The starting design is a 78-residue minibinder with three helices, set against a bacterial MarR family protein. Its third helix makes most of the contacts, combining hydrophobic packing with salt bridges, while the first two cover a nonpolar stretch of a target helix. All structures and binding effects here are computed, not measured.

Target sequence: MSVGKPRAPDPNAPTSHRWTFLTNHAHVLIQLKLEPGLVLREVADRVGITERAVQRIVQELEDEGFLERKRVGRRNQYRVMVDRHLRHPIEAHCEVGDLLKLVARKPAGPQSTP

Starting design: SYEEIIEELVKLSDEELEAFMRRLYRAMERRAREMAREGVSPEEVRRFKIRVHAAMALMYLEIMERRAAARAAKAEGS

The predicted pose of the binder on its target:
């Protein structure tokens, strides 16, 4: 184990570089969507940030309605709110949907090659 | 529509999907700077960014799920 982190290194797809295009908020949300019962320390280890930073991110995501937590026994269970906040904003003229439409309409790269 | 966007993104390579996500991130940053210059509060700008980050994550997960389903269907039905 050449690194002290919980993820295994991959020379073809280094985990830290692969997650660079996804922000810490996105990483946290992905982890909790895939494994709703994770403890936040485990999320912190996977994302590569402090547990305090994860707690702050989770609070922010909850405040914006993308995440809910419910205590089930000794653990929290997280629910990621997909249908209300992603699909609805795109169809309801929200600024997030406008950004997505703008970026998606950008032409495919070079079209001038033979 | 959201569905049409996802259908196109599912067809991209990993590198092309990363490029799309980086373009989305840069567009978000440009818009955030515009909002700040227009006098939008830092809290509202932060909330906008959080919404874009969440959209990136959820789109990524949706794309991965559809790619996995397409591979499974192709293996059985093709």
């Amino acid at each position: 184990m050449s690194v002290g982190k919980p993820r295994a290194p991959d020379p073809n797809a280094p985990t830290s570089h692969r997650w660079t295009f996804l922000t810490n908020h996105a990483h946290v949300l992905i982890q909790l969507k895939l494994e709703p019962g994770l403890v936040l320390r485990e999320v912190a280890d996977r994302v590569g940030i402090t547990e305090r930073a994860v707690q702050r991110i989770v609070q922010e995501l909850e405040d914006e309605g993308f995440l809910e937590r419910k205590r089930v026994g000794r653990r929290n269970q997280y629910r990621v709110m997909v249908d209300r906040h992603l699909r609805h904003p795109i169809e309801a003229h929200c600024e997030v949907g406008d950004l997505l439409k703008l970026v998606a309409r950008k032409p495919a790269g070079p079209q001038s090659t033979p | 529509s959201y569905e049409e966007i996802i259908e196109e993104l599912v067809k991209l390579s990993d590198e092309e999907l990363e490029a799309f996500m980086r373009r989305l991130y840069r567009a978000m940053e440009r818009r955030a700077r515009e909002m700040a210059r227009e006098g939008v509060s830092p809290e509202e700008v932060r909330r906008f960014k959080i919404r874009v980050h969440a959209a990136m994550a959820l789109m990524y997960l949706e794309i991965m799920e559809r790619r996995a389903a397409a591979r499974a269907a192709k293996a059985e039905g093709s």

The first design pairs Tyr25Gln with Ile50Val, and the modelled interaction gets stronger. Gln25 reaches the target's Thr23, where tyrosine had no steady contact. The smaller Val50 keeps target Glu60 but trades His25 for the target's Leu61 and Glu64. Either substitution could be responsible, and both enter the working design.

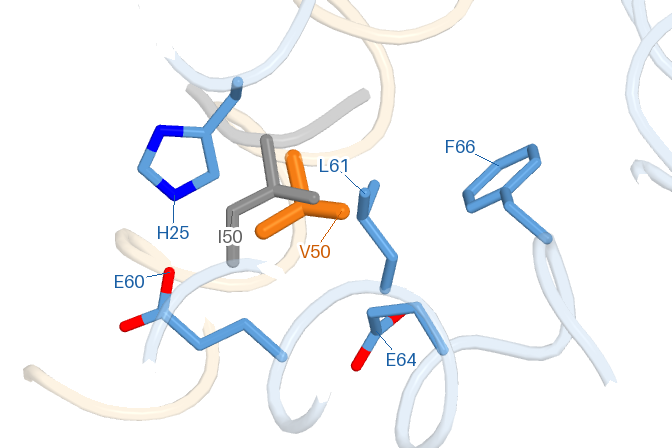
Ile50Val beside target His25, Glu60, Leu61 and Glu64, with the old side chain gray, the new one orange and target residues blue. Each close-up shows one of several predicted models, with close polar atoms joined by dashes; the text follows the consensus of the predictions, so the two can differ.

Adding Met21Phe, Ala57Gly and Glu62Ser improves the modelled interface. The binder's Phe21 meets the target's Phe21 and Leu22, as methionine did, perhaps with a better aromatic fit. Gly57 only grazes the target, and Ser62 gives up a salt bridge to target Arg87. These losses do not explain the gain, though binder Asp14 now pairs with target Arg18. All three substitutions carry forward.

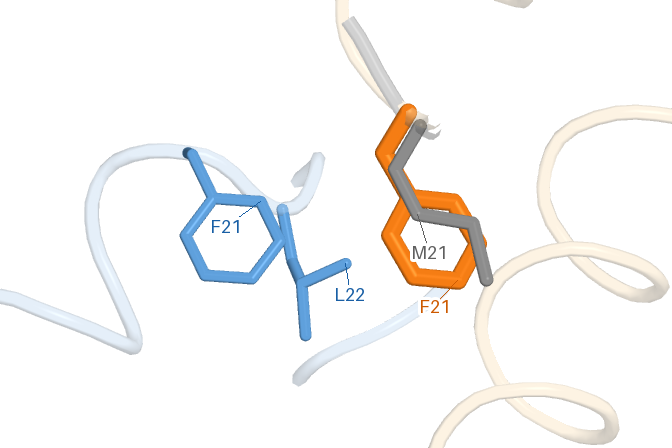
Met21Phe beside the target's Phe21 and Leu22.

Reversing one of them, Ser62Glu, ranks far lower. Serine had no steady contact, yet with glutamate the binder cannot be placed confidently. The starting design accommodated Glu62, so its effect seems to depend on the other substitutions. Ser62 stays.

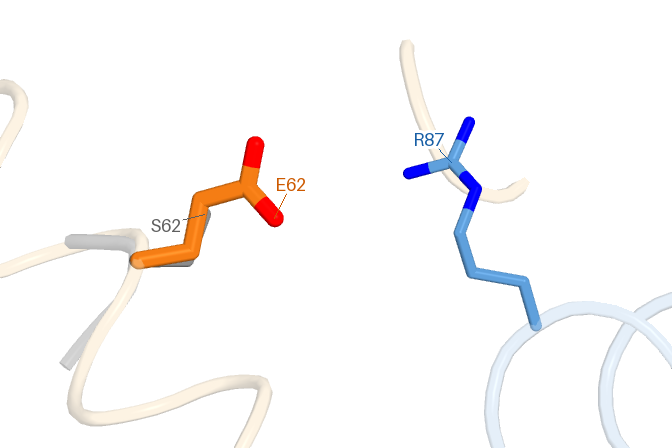
Ser62Glu near target Arg87, overlaid on the working design's pose.

Arg22Lys leaves the predicted binding about the same. Lysine keeps the charge but only brushes target Phe21, against which arginine packed. That packing appears to matter little, and the working design is unchanged.

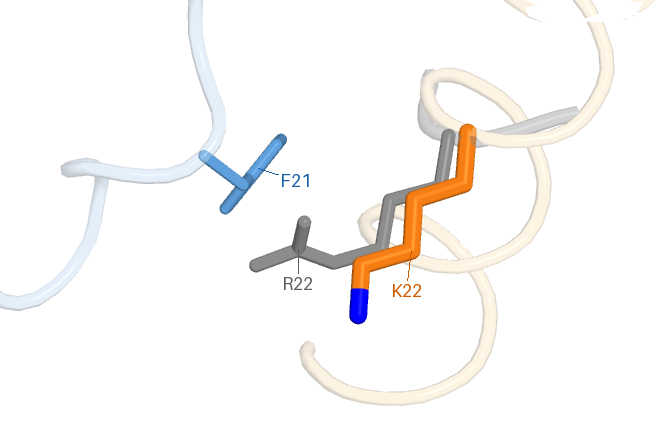
Arg22Lys next to target Phe21.

With Arg22Tyr, Arg30Met and Arg71Gln, the ranking again holds level. None of the new side chains has a steady target contact, and binder Asp14 loses its salt bridge to target Arg18. These arginines seem dispensable, but the substitutions are not kept.

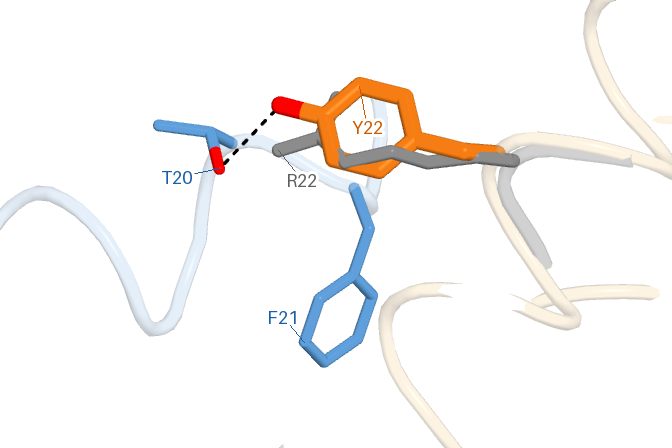
Arg22Tyr near target Thr20 and Phe21.

Tyr2Leu with Val50Gln is predicted to bind far worse, and no reliable pose emerges. Tyr2 had rested on target Leu86 and Ile90, and Val50 on His25, Glu60 and Glu64. A longer, polar glutamine may fit valine's space poorly, but this design cannot separate the two effects.

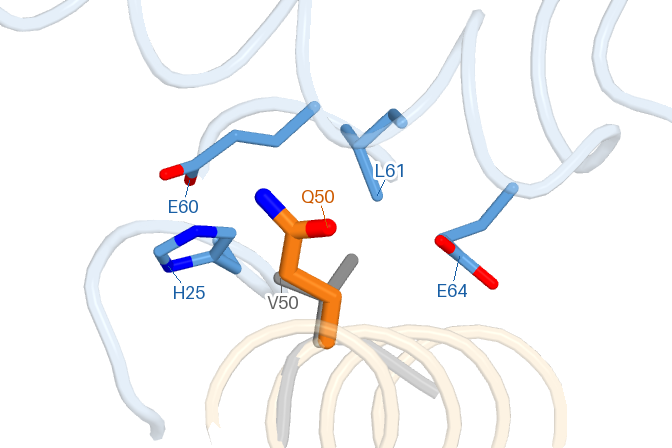
Val50Gln overlaid on the working design's pose, with target His25, Glu60, Leu61 and Glu64.

The modelled interface deteriorates sharply with Glu3Asp, Leu61Val and Glu65Leu, leaving the binder's placement uncertain. Glu3 and Glu65 had little or no target contact, whereas the binder's Leu61 packed against target Ile30, Lys33 and Leu34. Shortening it is a plausible cause, since valine may not reach that patch.

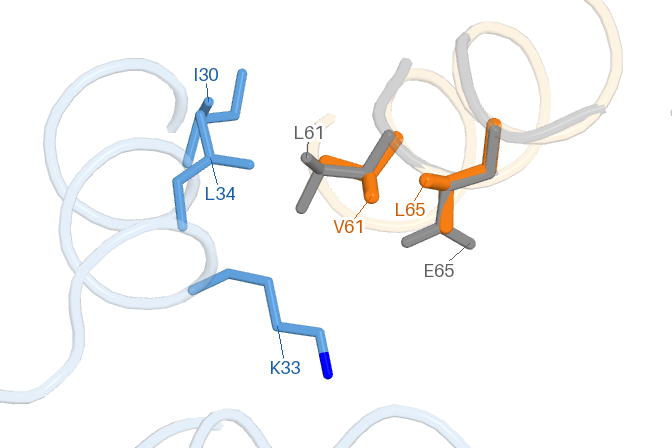
Leu61Val and Glu65Leu overlaid on the working design's pose, with target Ile30, Lys33 and Leu34.

Tyr60Phe is predicted to stabilize the complex. Tyrosine lay against target Leu22 and Ile30, while phenylalanine gathers the target's Pro14, Trp19, Phe21 and Leu22 around its ring. Removing the hydroxyl probably suits this nonpolar cluster. The binder's Asp14 and Met64 also gain contact with Trp19, and its Leu61 with Pro14. Phe60 joins the working design.

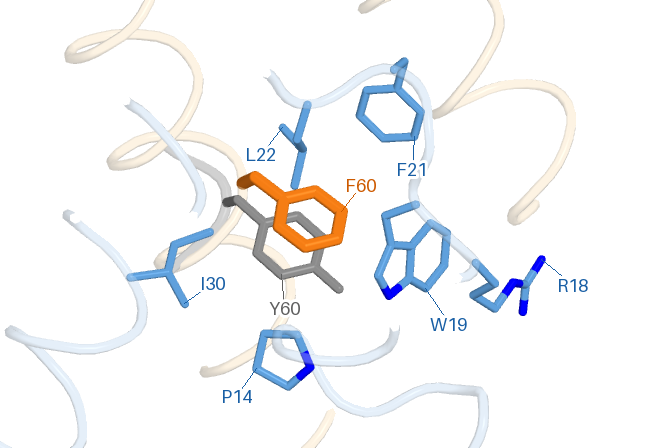
Tyr60Phe among target Pro14, Trp19, Phe21, Leu22 and Ile30.

Arg31Glu, Arg51Asp and Arg71Lys together make the modelled interaction much weaker. Arg31 and Arg71 hardly engaged the target, but Arg51 formed a salt bridge with target Glu64, packed against Phe66 and hydrogen-bonded to His93. Asp51 instead puts a negative charge near Glu64, and the binder shifts. That charge reversal is the likeliest cause.

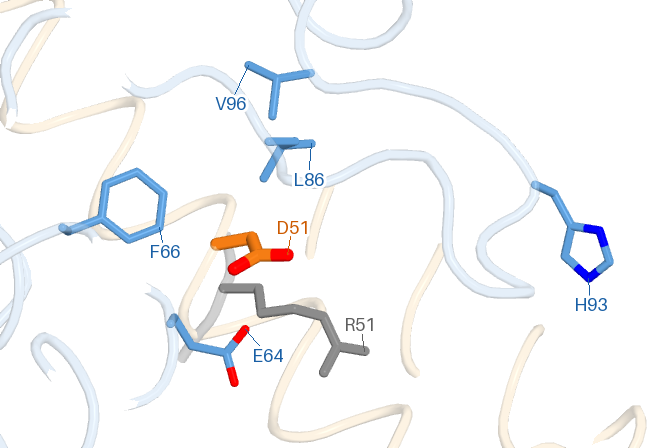
Arg51Asp near target Glu64, Phe66 and His93.

On its own, Asp14Ser ranks lower. Serine keeps neither the salt bridge to target Arg18 nor the packing on Trp19, and the binder's Leu61 and Met64 lose their contacts with target Pro14 and Trp19, respectively. Aspartate may help hold this target loop against the binder, and it stays.

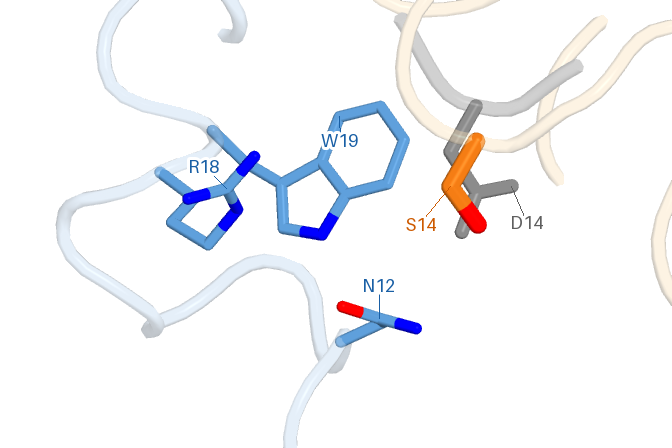
Asp14Ser near target Asn12, Arg18 and Trp19.

Met28Phe plus Arg47Leu is predicted to destabilize the complex substantially. Met28 only skimmed target Leu99, while the bulkier Phe28 meets Ile90, His93 and Cys94 in a shifted pose. Leu47 still touches target Glu64 but cannot form arginine's salt bridge, and binder Leu24 loses target Leu100. The new packing apparently does not make up for what is displaced.

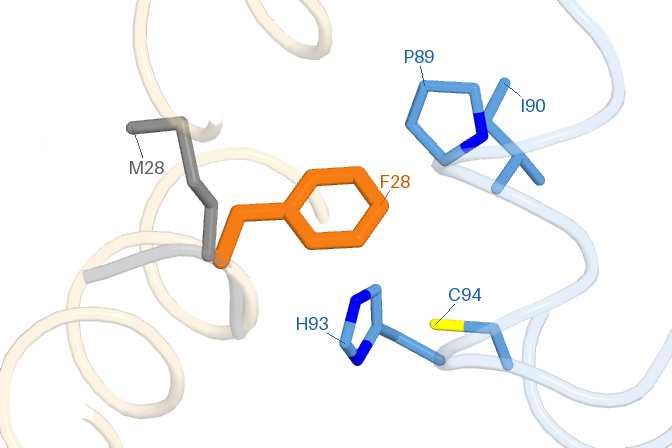
Met28Phe near target Ile90, His93 and Cys94, with the old binder overlaid on the new pose.

Gln25Asn, Val50Ile and His53Asp produce no appreciable change in rank. Asn25 remains marginal to the interface, Ile50 packs on target His25 and Glu60, and Asp53 preserves histidine's hydrogen bond to target Thr23. These replacements seem to do much the same jobs, and the working design stands.

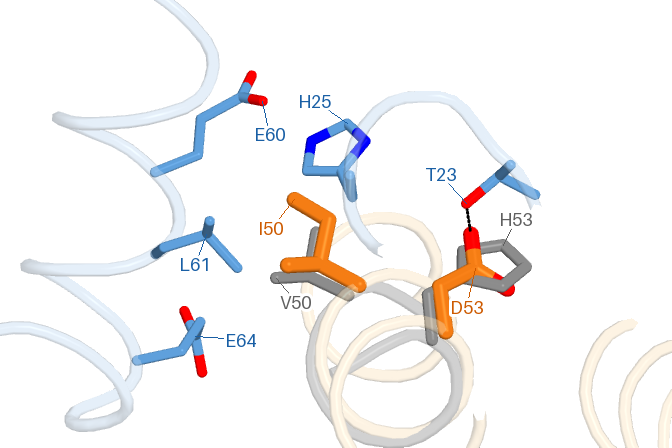
Val50Ile and His53Asp near target Thr23, His25, Glu60 and Glu64.

A design carrying Arg23Lys, Gly57Leu and Glu65Gln is predicted to bind much worse, with no dependable pose. Arg23 had packed on target Val103, and Glu65 only brushed Leu34. Gly57 sat close to target Ala26 and Ile30, where alanine also fitted earlier. Leucine may be too large there, though its effect is not isolated.

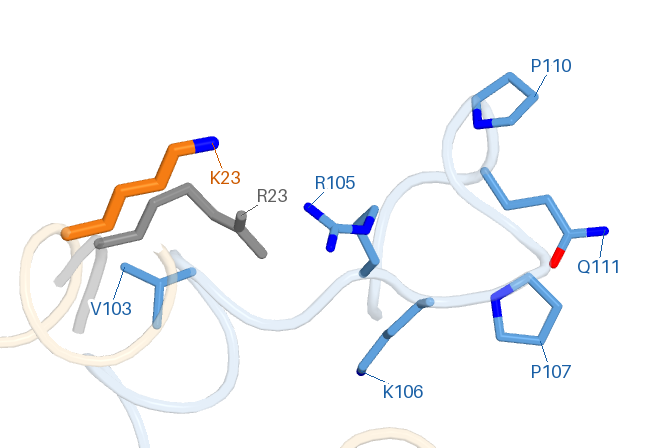
Arg23Lys near target Val103, Arg105, Lys106 and Pro107.

Tyr2Asn ranks about level with the working design and is not adopted. Tyrosine's packing on target Leu86 and Arg87 gives way to light contact with Leu86 and Leu100. The ring thus appears optional, which points toward Val50Gln as the trouble in the earlier pair with Tyr2Leu.

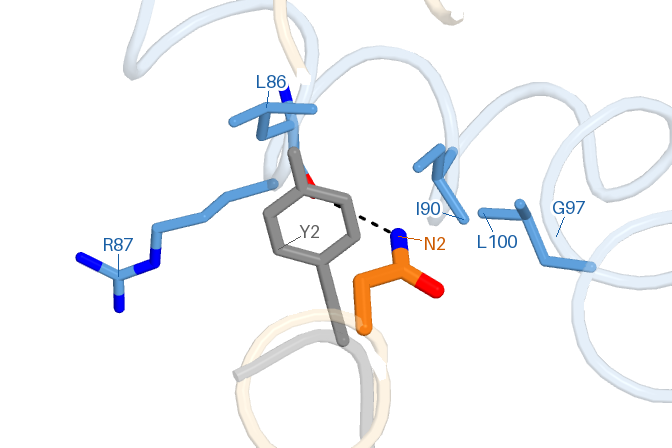
Tyr2Asn near target Leu86, Arg87 and Leu100.

Combining Met28Val, Phe48Val and Glu65Arg weakens the modelled interaction greatly. The pose shifts, and Val48 meets target His93 rather than Glu95 and Leu99, which phenylalanine covered. Arg65 brings a positive charge near target Lys33, while Val28 only grazes Cys94. Lost packing and charge repulsion could both contribute.

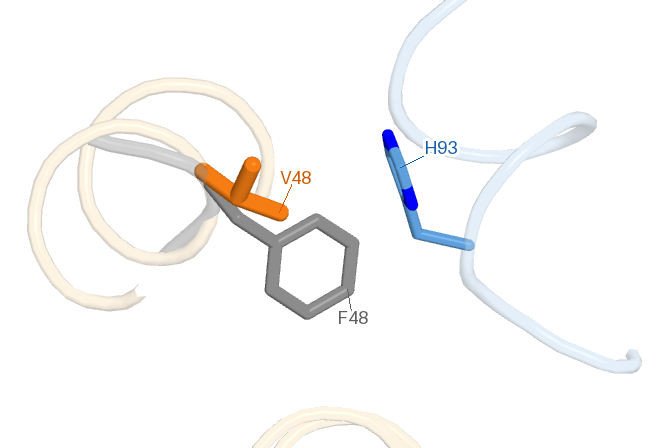
Phe48Val beside target His93, with the old binder overlaid on the new pose.

With Arg22Ala, Leu61Trp and Met64Arg, the design ranks far lower and has no trustworthy placement. Arg22 had hydrogen-bonded to target Thr20, but that position tolerated earlier substitutions. Suspicion falls more on the other two. Tryptophan may crowd the target's Ile30, Lys33 and Leu34, and arginine puts a charge where methionine packed on target Pro14 and Trp19.

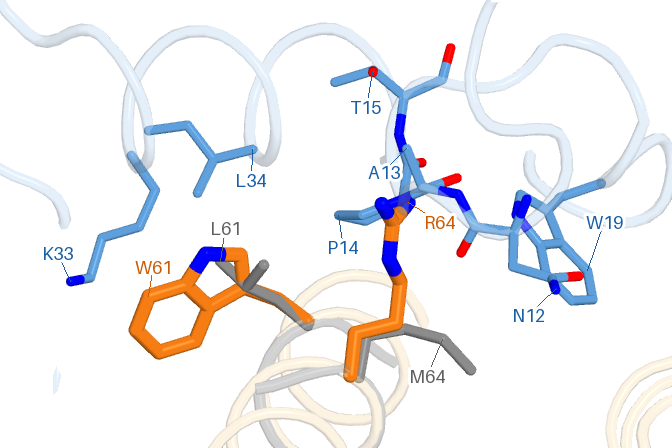
Leu61Trp and Met64Arg overlaid on the working design's pose, with target Pro14, Trp19, Lys33 and Leu34.

The modelled interface deteriorates with Phe21Met, Ala55Val and Arg71Glu. Met21 still contacts the target's Phe21, Val55 packs more fully than alanine on target Phe66 and Val96, and position 71 stays out of contact. The binder's Leu61 loses target Pro14, but the contacts do not clearly explain the decline.

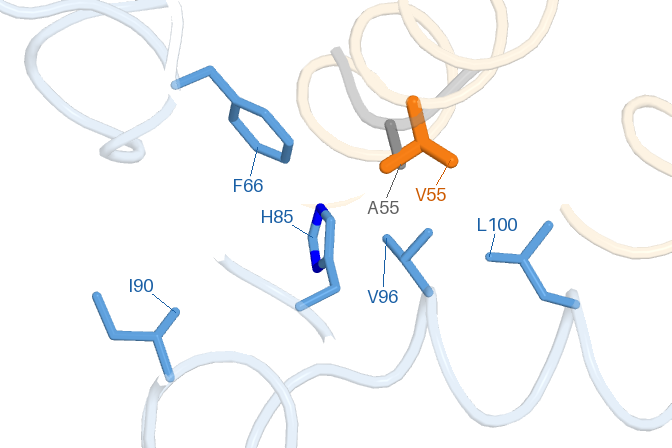
Ala55Val near target Phe66 and Val96.

The best design overall is therefore the one that added Tyr60Phe, retaining Met21Phe, Tyr25Gln, Ile50Val, Ala57Gly and Glu62Ser. It has a confidently modelled interface and is predicted to bind far better than the start.

Final design: SYEEIIEELVKLSDEELEAFFRRLQRAMERRAREMAREGVSPEEVRRFKVRVHAAMGLMFLSIMERRAAARAAKAEGS

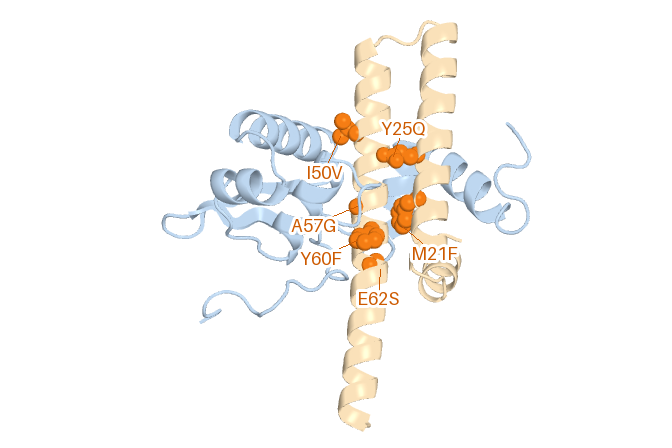
The final complex, with the target pale blue, the binder pale orange and side chains that differ from the start as orange spheres.

For this target, the predictions favor a nonpolar core with well-placed charges around it. The clearest single-substitution evidence supports phenylalanine at binder position 60 against the target's Pro14, Trp19, Phe21 and Leu22, aspartate at 14 beside target Arg18, and serine over glutamate at 62 in this setting. Binder Phe20 and Leu24, never varied, cover the target's helix from Leu99 to Ala104.

Grouped substitutions more tentatively favor binder arginines at 47 and 51 facing target Glu64, phenylalanine at 48, leucine at 61 and methionine at 64. They also suggest valine or isoleucine at 50, a hydrogen-bonding side chain at 53 for target Thr23, and a very small residue at 57. Binder positions 2 and 22 look more forgiving. The predictions argue against like charges near target Glu64 or Lys33, extra bulk at binder position 57, and resizing the binder's Leu61 in either direction.